# Fitting an antibody to a charged surface of excisionase

The antibody Fv studied here covers a helical face and a neighbouring lysine-rich loop on excisionase from Pseudoalteromonas. Its heavy chain (HC) lies mostly over the loop, while its light chain (LC) meets the helices, where acidic, basic and nonpolar side chains mingle.

Target sequence: MTNASPSVFLEWIPQAVYIQNYLEKKETIDERIKKHHWIKGIHYNVPKGSKTRWINIMEVNKWAAGQVIQAYQVAS

Starting design: VH: QVQLQESGAGLVKPSETLSLTCGVAGGSISDYWWSWIRQPPGKGLEWIGEIQDEGTTNYNPSLKSRVTISVDTSKSQFSLKLSSVTAADTAVYYCARQLEVNGEAGALEYWGQGTLVTVSS VL: DIQMTQSPSILSASVGDRVTITCRASQSIQGWLAWYQQKPGKAPTLVIYDAKKLQSGVPSRFSGTESGTEFTLTISSLQPDDFATYYCQQYFTNSLTFGQGTKLEIK

Predicted starting complex, target first:
Amino acid sequence: MTNASPSVFLEWIPQAVYIQNYLEKKETIDERIKKHHWIKGIHYNVPKGSKTRWINIMEVNKWAAGQVIQAYQVAS
Amino acid sequence: QVQLQESGAGLVKPSETLSLTCGVAGGSISDYWWSWIRQPPGKGLEWIGEIQDEGTTNYNPSLKSRVTISVDTSKSQFSLKLSSVTAADTAVYYCARQLEVNGEAGALEYWGQGTLVTVSS
Amino acid sequence: DIQMTQSPSILSASVGDRVTITCRASQSIQGWLAWYQQKPGKAPTLVIYDAKKLQSGVPSRFSGTESGTEFTLTISSLQPDDFATYYCQQYFTNSLTFGQGTKLEIK
């Protein structure tokens, strides 16, 4: 009996994977970032040397549930 | 405003190395992706490769074995070397900066005027 | 390796016409697509990025659409300055590829 792999919720995933698996649109993500609803270093990041925007699934889930953004970087 | 200018030898002999430099003025070279693109006379555009200021490169797989792109941030320049050239490498060569949108590299926003390089004996 | 196929190769049209140029990707590129305009002897210039977003300084008669792997560039009322060659380009992968181009010429 072969087990199907469970859905994996990594902390950070590439934006292309997020769009595909969560049925999101790039345009919607861009607007969230432009309006500061998603914050660099919290909900997304683009590492140096990479062209990929990475999405923090835990923080996005908190944001979607209406949770207050926690102060992950004190004195920010 | 960012301005890009290609420079280098316009004539290269077969089997030698084509070498070009793109000078960047009016803006920072840091934190952007920089591309080389070529266009044989009367033909379409072909992406050669790209570099970010810390040195990470991506190359067109069909050219990868012959291409080296490098950057000199102190001179605000990046360069292209294409080894073992043939007549098929005759083209107008462009340098370009990729548009940065929300921390994501994208389309080619600023282009140099282009320089013709002819491969001939 | 993502192939970009443009159609038509040549399009003849008159000033005032509505024209549409099509670009099809060989796989999903999630809207990471640009359109460029190139006039003879000149460098290409960016018209549309992210499939639908108009570059600064580009007239509003230009627009882009996305439907699955099919992308279009539309000029709603063709002007004399719009006769040029148009290229699409994907930037979804780390191996950027251009379409083969569409020459828009006066009828």

All structures and effects here are computed predictions, and none is confirmed by experiment. Each round is compared with the baseline, the best design up to that point. Antibody residues carry HC or LC and are numbered sequentially along each chain; the other residues belong to the target.

## 1. What does HC Trp33→Arg do?

Computed binding goes down, and the baseline stands. HC Trp33, in CDR-H1, lies against Gly49, Ser50 and Lys51 of the target loop. The variant cannot be placed reliably, so its contacts are unknown, but a positive charge is plausibly a poor replacement for a broad ring beside a lysine.

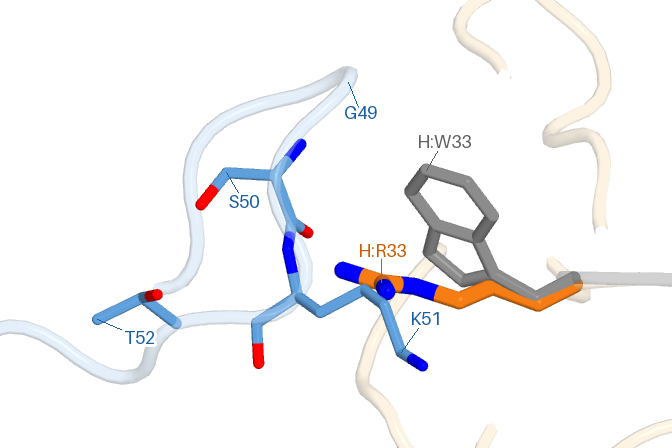
HC Trp33→Arg laid onto the earlier design's pose, with the old side chain gray, the new one orange and target Gly49, Ser50, Lys51 and Thr52 blue. Dashes in these pictures mark polar contacts in a single prediction; a bond that most other predictions lack is treated as absent in the text.

## 2. How does HC Gly103→Asp fare?

Computed binding is about the same, so the glycine stays. HC Gly103, in CDR-H3, only grazes target Val46. Aspartate rests against Val46 and Lys40, forms a salt bridge with Lys40 and hydrogen-bonds to Tyr44, while HC Ala105 loses its packing against Lys51. That loss, or the cost of stripping water from a charge, may offset the new contacts.

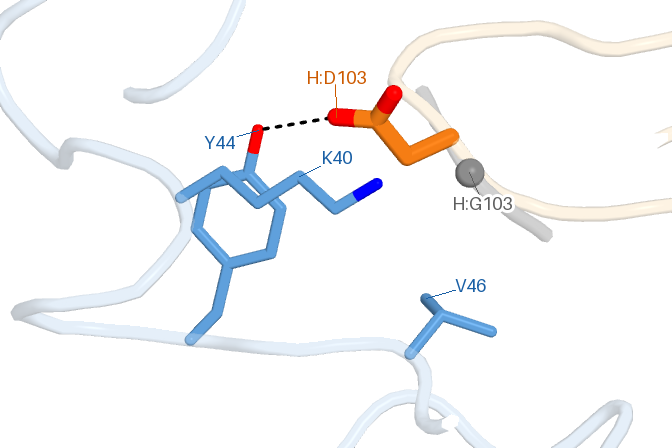
HC Gly103→Asp with target Lys40, Tyr44 and Val46.

## 3. What follows from LC Lys53→Asn?

The substitution is predicted to destabilize the complex and is dropped. LC Lys53, in CDR-L2, forms a salt bridge with target Asp30, although it also sits near the positive Lys26. Neutral asparagine cannot supply that charge pair, which may explain the decline, but there is no dependable structure of the variant to check.

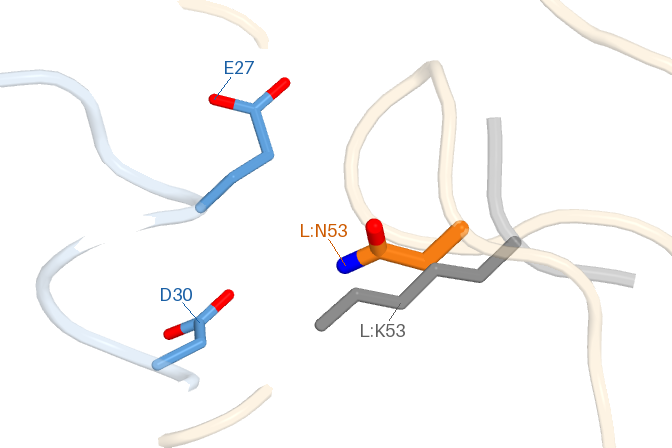
LC Lys53→Asn with target Glu27 and Asp30.

## 4. What is the effect of HC Glu54→Leu?

Computed binding goes down, so the glutamate remains. From CDR-H2, HC Glu54 lies along target Lys48 and hydrogen-bonds to the backbone of Gly49. The variant's placement is uncertain, but leucine's side chain can neither form a hydrogen bond nor complement a lysine's charge, and probably suits this polar spot less well.

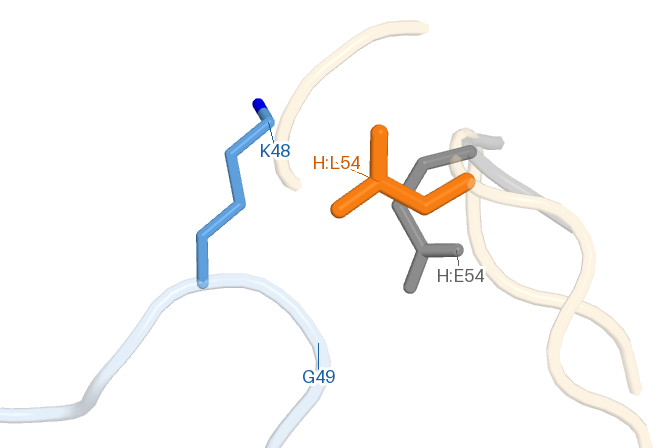
HC Glu54→Leu with target Lys48 and Gly49.

## 5. What about HC Glu50→Leu?

This is predicted to destabilize the complex, leaving the baseline unchanged. HC Glu50, in CDR-H2, presses against target Lys51 and forms a salt bridge with it. No trustworthy arrangement emerges for the variant; a likely difficulty is that leucine leaves the lysine without its negative partner.

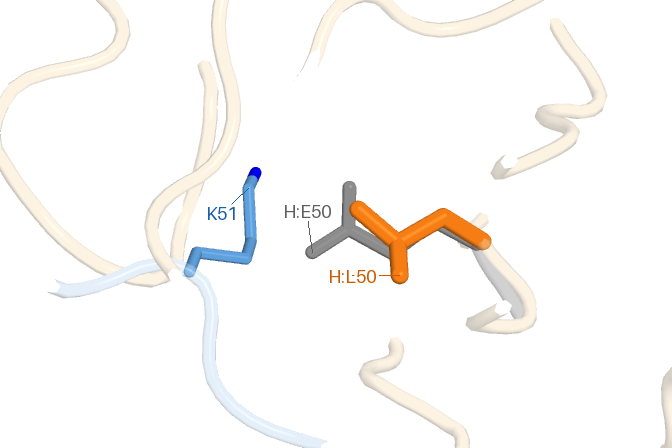
HC Glu50→Leu laid onto the earlier design's pose, with target Lys51.

## 6. What happens with LC Trp32→Tyr?

Computed binding goes up sharply, and the variant becomes the baseline. LC Trp32, in CDR-L1, leans on target Lys26. Tyrosine keeps that contact and adds a hydrogen bond to Gln15, although HC Ala105 loses its packing against Lys51. Tyrosine seems to serve both neighbours, offering a ring to the lysine's hydrocarbon stem and a hydroxyl to the glutamine's amide.

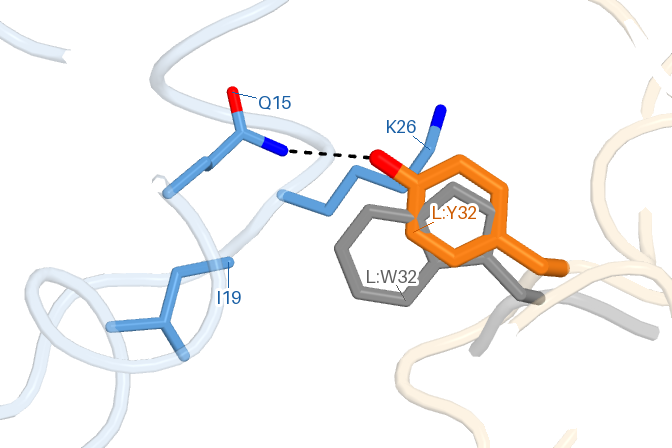
LC Trp32→Tyr with target Gln15, Ile19 and Lys26.

## 7. How does LC Tyr32→Asp compare?

It is predicted to destabilize the complex, so the tyrosine is kept. Aspartate forms a salt bridge with target Lys26, and HC Ala105 settles back against Lys51, but the ring's packing and the Gln15 hydrogen bond disappear. At this position, an opposite charge appears to be worth less than the fit of tyrosine.

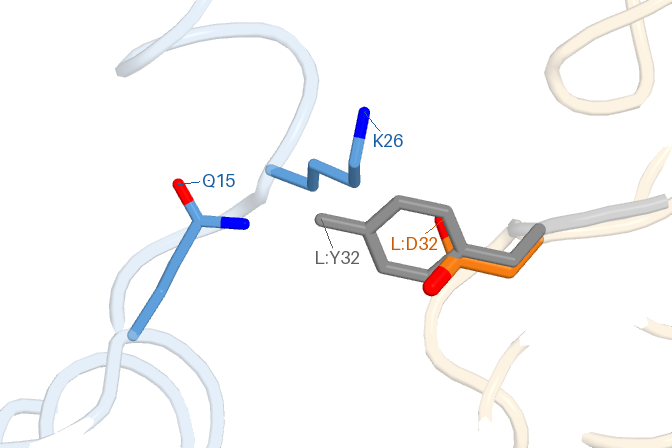
LC Tyr32→Asp with target Gln15 and Lys26.

## 8. What does HC Asn102→Leu change?

Computed binding goes up, and leucine joins the baseline. HC Asn102, in CDR-H3, touches target Ile33. Leucine spreads across Asp30, Ile33 and Lys34, and its backbone hydrogen-bonds to Arg53. A nonpolar side chain probably covers the carbon-rich parts of this helix better, enough to outweigh a new close approach between positive LC Lys53 and target Lys34.

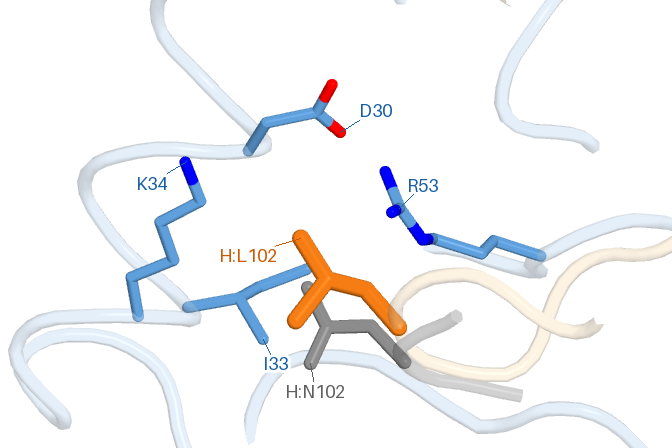
HC Asn102→Leu with target Asp30, Ile33, Lys34 and Arg53.

## 9. Where does LC Gln30→Tyr lead?

Computed binding holds roughly level, and the substitution is not carried forward. LC Gln30, in CDR-L1, sits against target Ala16 and Ile19 and hydrogen-bonds to the Ala16 backbone. Tyrosine instead lies against Ile19 and Gln20 and hydrogen-bonds to Gln20, while HC Glu104 gains a hydrogen bond to Gln15. This looks like an even trade.

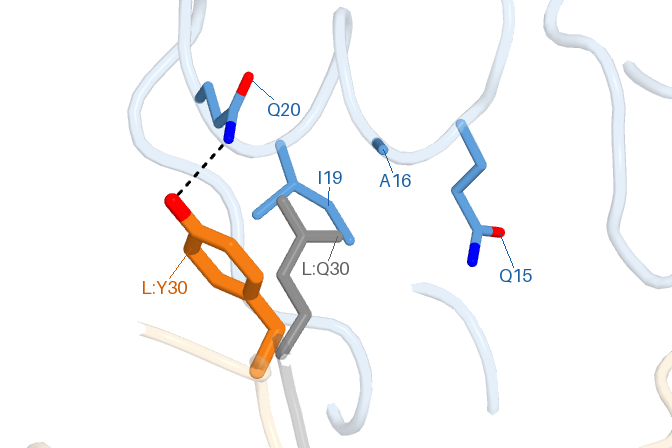
LC Gln30→Tyr with target Gln15, Ala16, Ile19 and Gln20.

## 10. What comes of HC Glu104→Trp / LC Lys52→Val?

The pair is predicted to destabilize the complex, and neither is kept. HC Glu104, in CDR-H3, forms salt bridges with target Lys26 and Arg53 despite lying near Asp30; tryptophan exchanges these for packing against Gln15 and Thr52. LC Lys52, in CDR-L2, pairs with Glu27, whereas valine finds no lasting contact.

Nearby, LC Asp50 gains packing against Lys26, and LC Lys53 loses its bridge to Asp30. Lost charge pairing is a reasonable explanation, but the effects of the two substitutions cannot be separated.

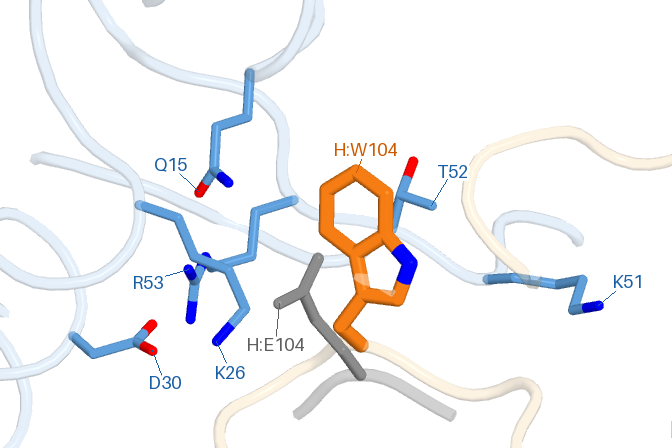
HC Glu104→Trp with target Gln15, Lys26, Asp30, Lys51, Thr52 and Arg53.

## 11. How does HC Asp31→Glu fare?

Computed binding is essentially unchanged, so the aspartate stays. HC Asp31, in CDR-H1, forms a salt bridge with target Lys48, while the longer glutamate makes no consistent contact. The bridge therefore seems to contribute little, as is common for charge pairs that water can reach.

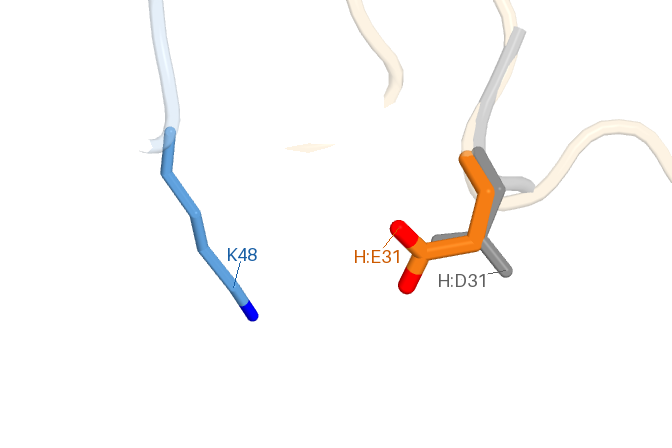
HC Asp31→Glu with target Lys48.

## 12. What happens with HC Trp33→Met?

Computed binding goes down steeply, and the baseline keeps tryptophan. Methionine still reaches target Lys51 but gives up the ring's contact with Gly49 and Ser50. LC Lys53 no longer crowds Lys34, yet that does not make up the loss. Together with round 1, this suggests that the loop needs a wide, flat surface that a flexible side chain cannot provide.

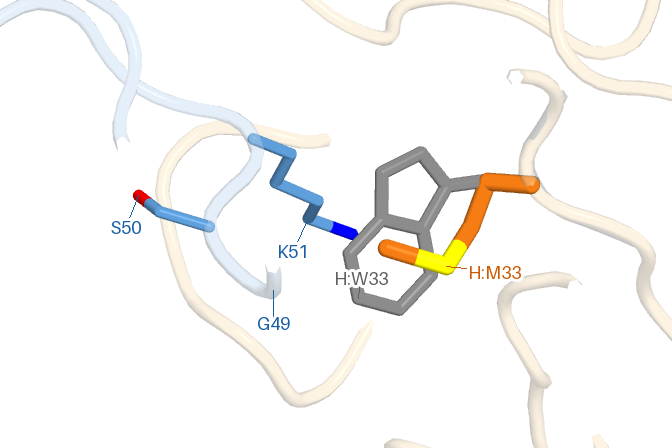
HC Trp33→Met with target Gly49, Ser50 and Lys51.

## 13. What is the effect of HC Leu102→Ile?

The predicted stability of the complex stays about the same, and leucine remains. Isoleucine preserves the contacts with target Asp30, Ile33 and Lys34 and the backbone hydrogen bond to Arg53. It adds packing against Arg53, while LC Lys53 comes near the like-charged Lys26. The site apparently accepts either branched, nonpolar shape.

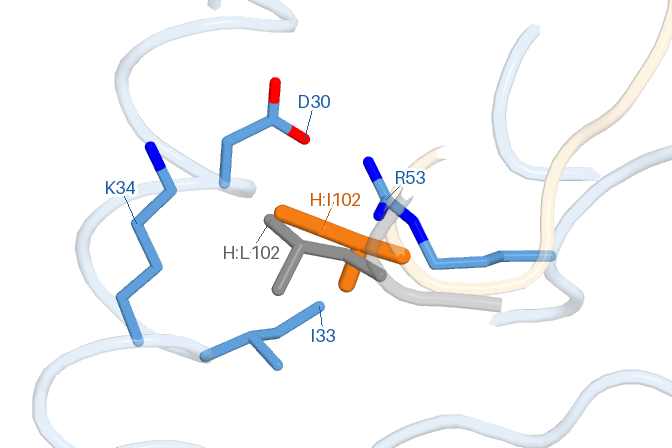
HC Leu102→Ile with target Asp30, Ile33, Lys34 and Arg53.

## 14. What does HC Ala105→Asp do?

It is predicted to destabilize the complex severely and is discarded. At this CDR-H3 position, both side chains only brush target Lys51, and elsewhere LC Lys53 draws close to Lys26. These contacts do not explain so large a drop. One possibility is that aspartate brings charge into a confined space without finding a good partner.

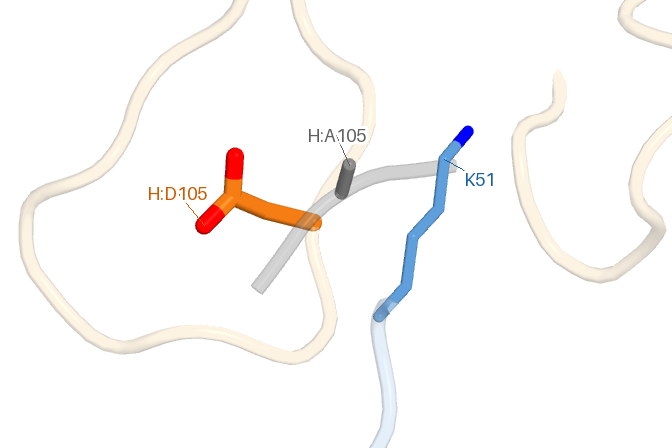
HC Ala105→Asp with target Lys51.

## 15. What follows from LC Asn94→Asp / LC Leu96→Ala?

Together they are predicted to stabilize the complex, and both enter the baseline. The original CDR-L3 residues skim target Lys51, and neither replacement holds a persistent contact. HC Glu104 gains a hydrogen bond to Gln15, but that also appears in round 9 without a net benefit, so the contacts leave the gain unexplained. Added negative charge or extra room near Lys51 might help, though neither substitution can be credited alone.

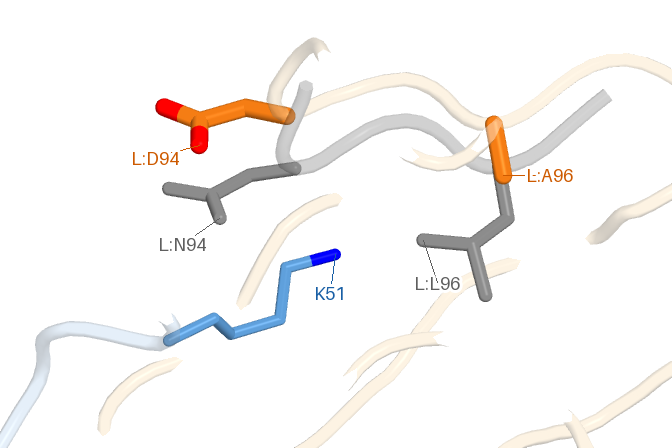
LC Asn94→Asp / LC Leu96→Ala with target Lys51.

## 16. How does HC Gly103→Asp / LC Tyr32→Trp compare?

Computed binding goes down by a wide margin, so the baseline stands. Where glycine grazes target Val46 and Lys51, HC Asp103 meets Lys40 in a salt bridge. LC Trp32 still lies against Lys26 but lacks the Gln15 hydrogen bond, and HC Glu104 loses its hydrogen bond and packing with Thr52. Since rounds 2 and 6 test these positions separately, removing the tyrosine is the likelier main cause.

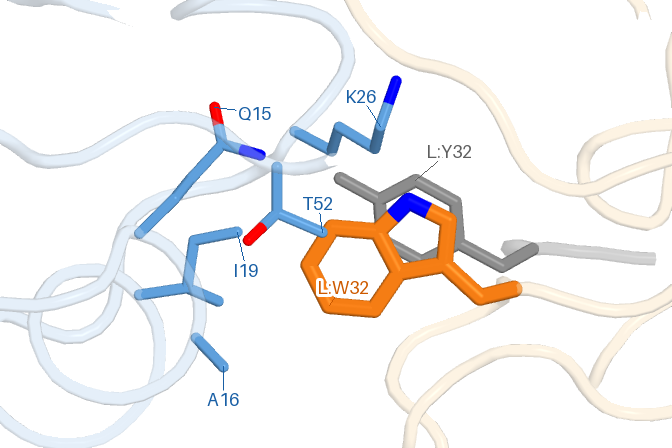
LC Tyr32→Trp with target Gln15, Ala16, Ile19, Lys26 and Thr52.

## Which design ranks highest?

The design from round 15 ranks highest, carrying HC Asn102→Leu / LC Trp32→Tyr / LC Asn94→Asp / LC Leu96→Ala. Its computed binding is far above that of the start, and its interface is predicted with moderate confidence.

Final design: VH: QVQLQESGAGLVKPSETLSLTCGVAGGSISDYWWSWIRQPPGKGLEWIGEIQDEGTTNYNPSLKSRVTISVDTSKSQFSLKLSSVTAADTAVYYCARQLEVLGEAGALEYWGQGTLVTVSS VL: DIQMTQSPSILSASVGDRVTITCRASQSIQGYLAWYQQKPGKAPTLVIYDAKKLQSGVPSRFSGTESGTEFTLTISSLQPDDFATYYCQQYFTDSATFGQGTKLEIK

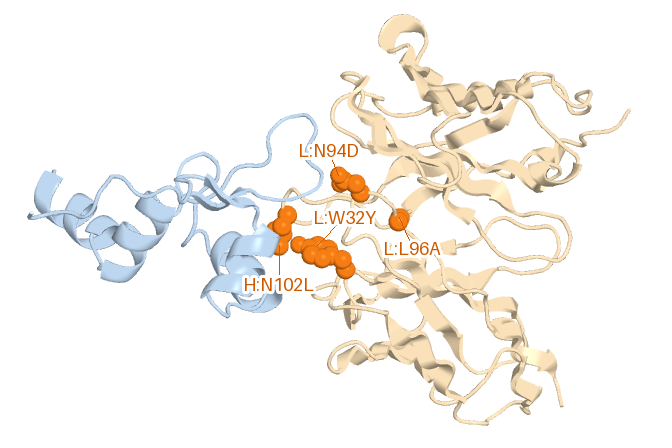
The whole final complex, with the target pale blue, the binder pale orange and the side chains that differ from the start as orange spheres.

## What does this target want from a binder?

Along the target loop, the predictions favor tryptophan at HC 33 to cover Gly49 through Lys51, with glutamates at HC 50 and HC 54 beside Lys51 and Lys48. On the helices, they favor tyrosine at LC 32 to engage both Gln15 and Lys26, and leucine or isoleucine at HC 102 over the patch from Asp30 to Lys34.

They also favor alanine over aspartate at HC 105, and lysine over asparagine at LC 53, although that lysine's salt bridge is absent from the final model. Keeping HC Glu104 with LC Lys52, and adopting LC Asp94 with LC Ala96, are each supported only as a pair. HC 31, HC 103 and LC 30 tolerate the single substitutions tried.

The predictions argue against replacing the rings at HC 33 and LC 32 with nonaromatic side chains, or the acids at HC 50 and HC 54 with leucine. They also caution against adding an acid merely because a lysine is near: a new salt bridge need not raise computed binding, especially when it costs packing and a hydrogen bond.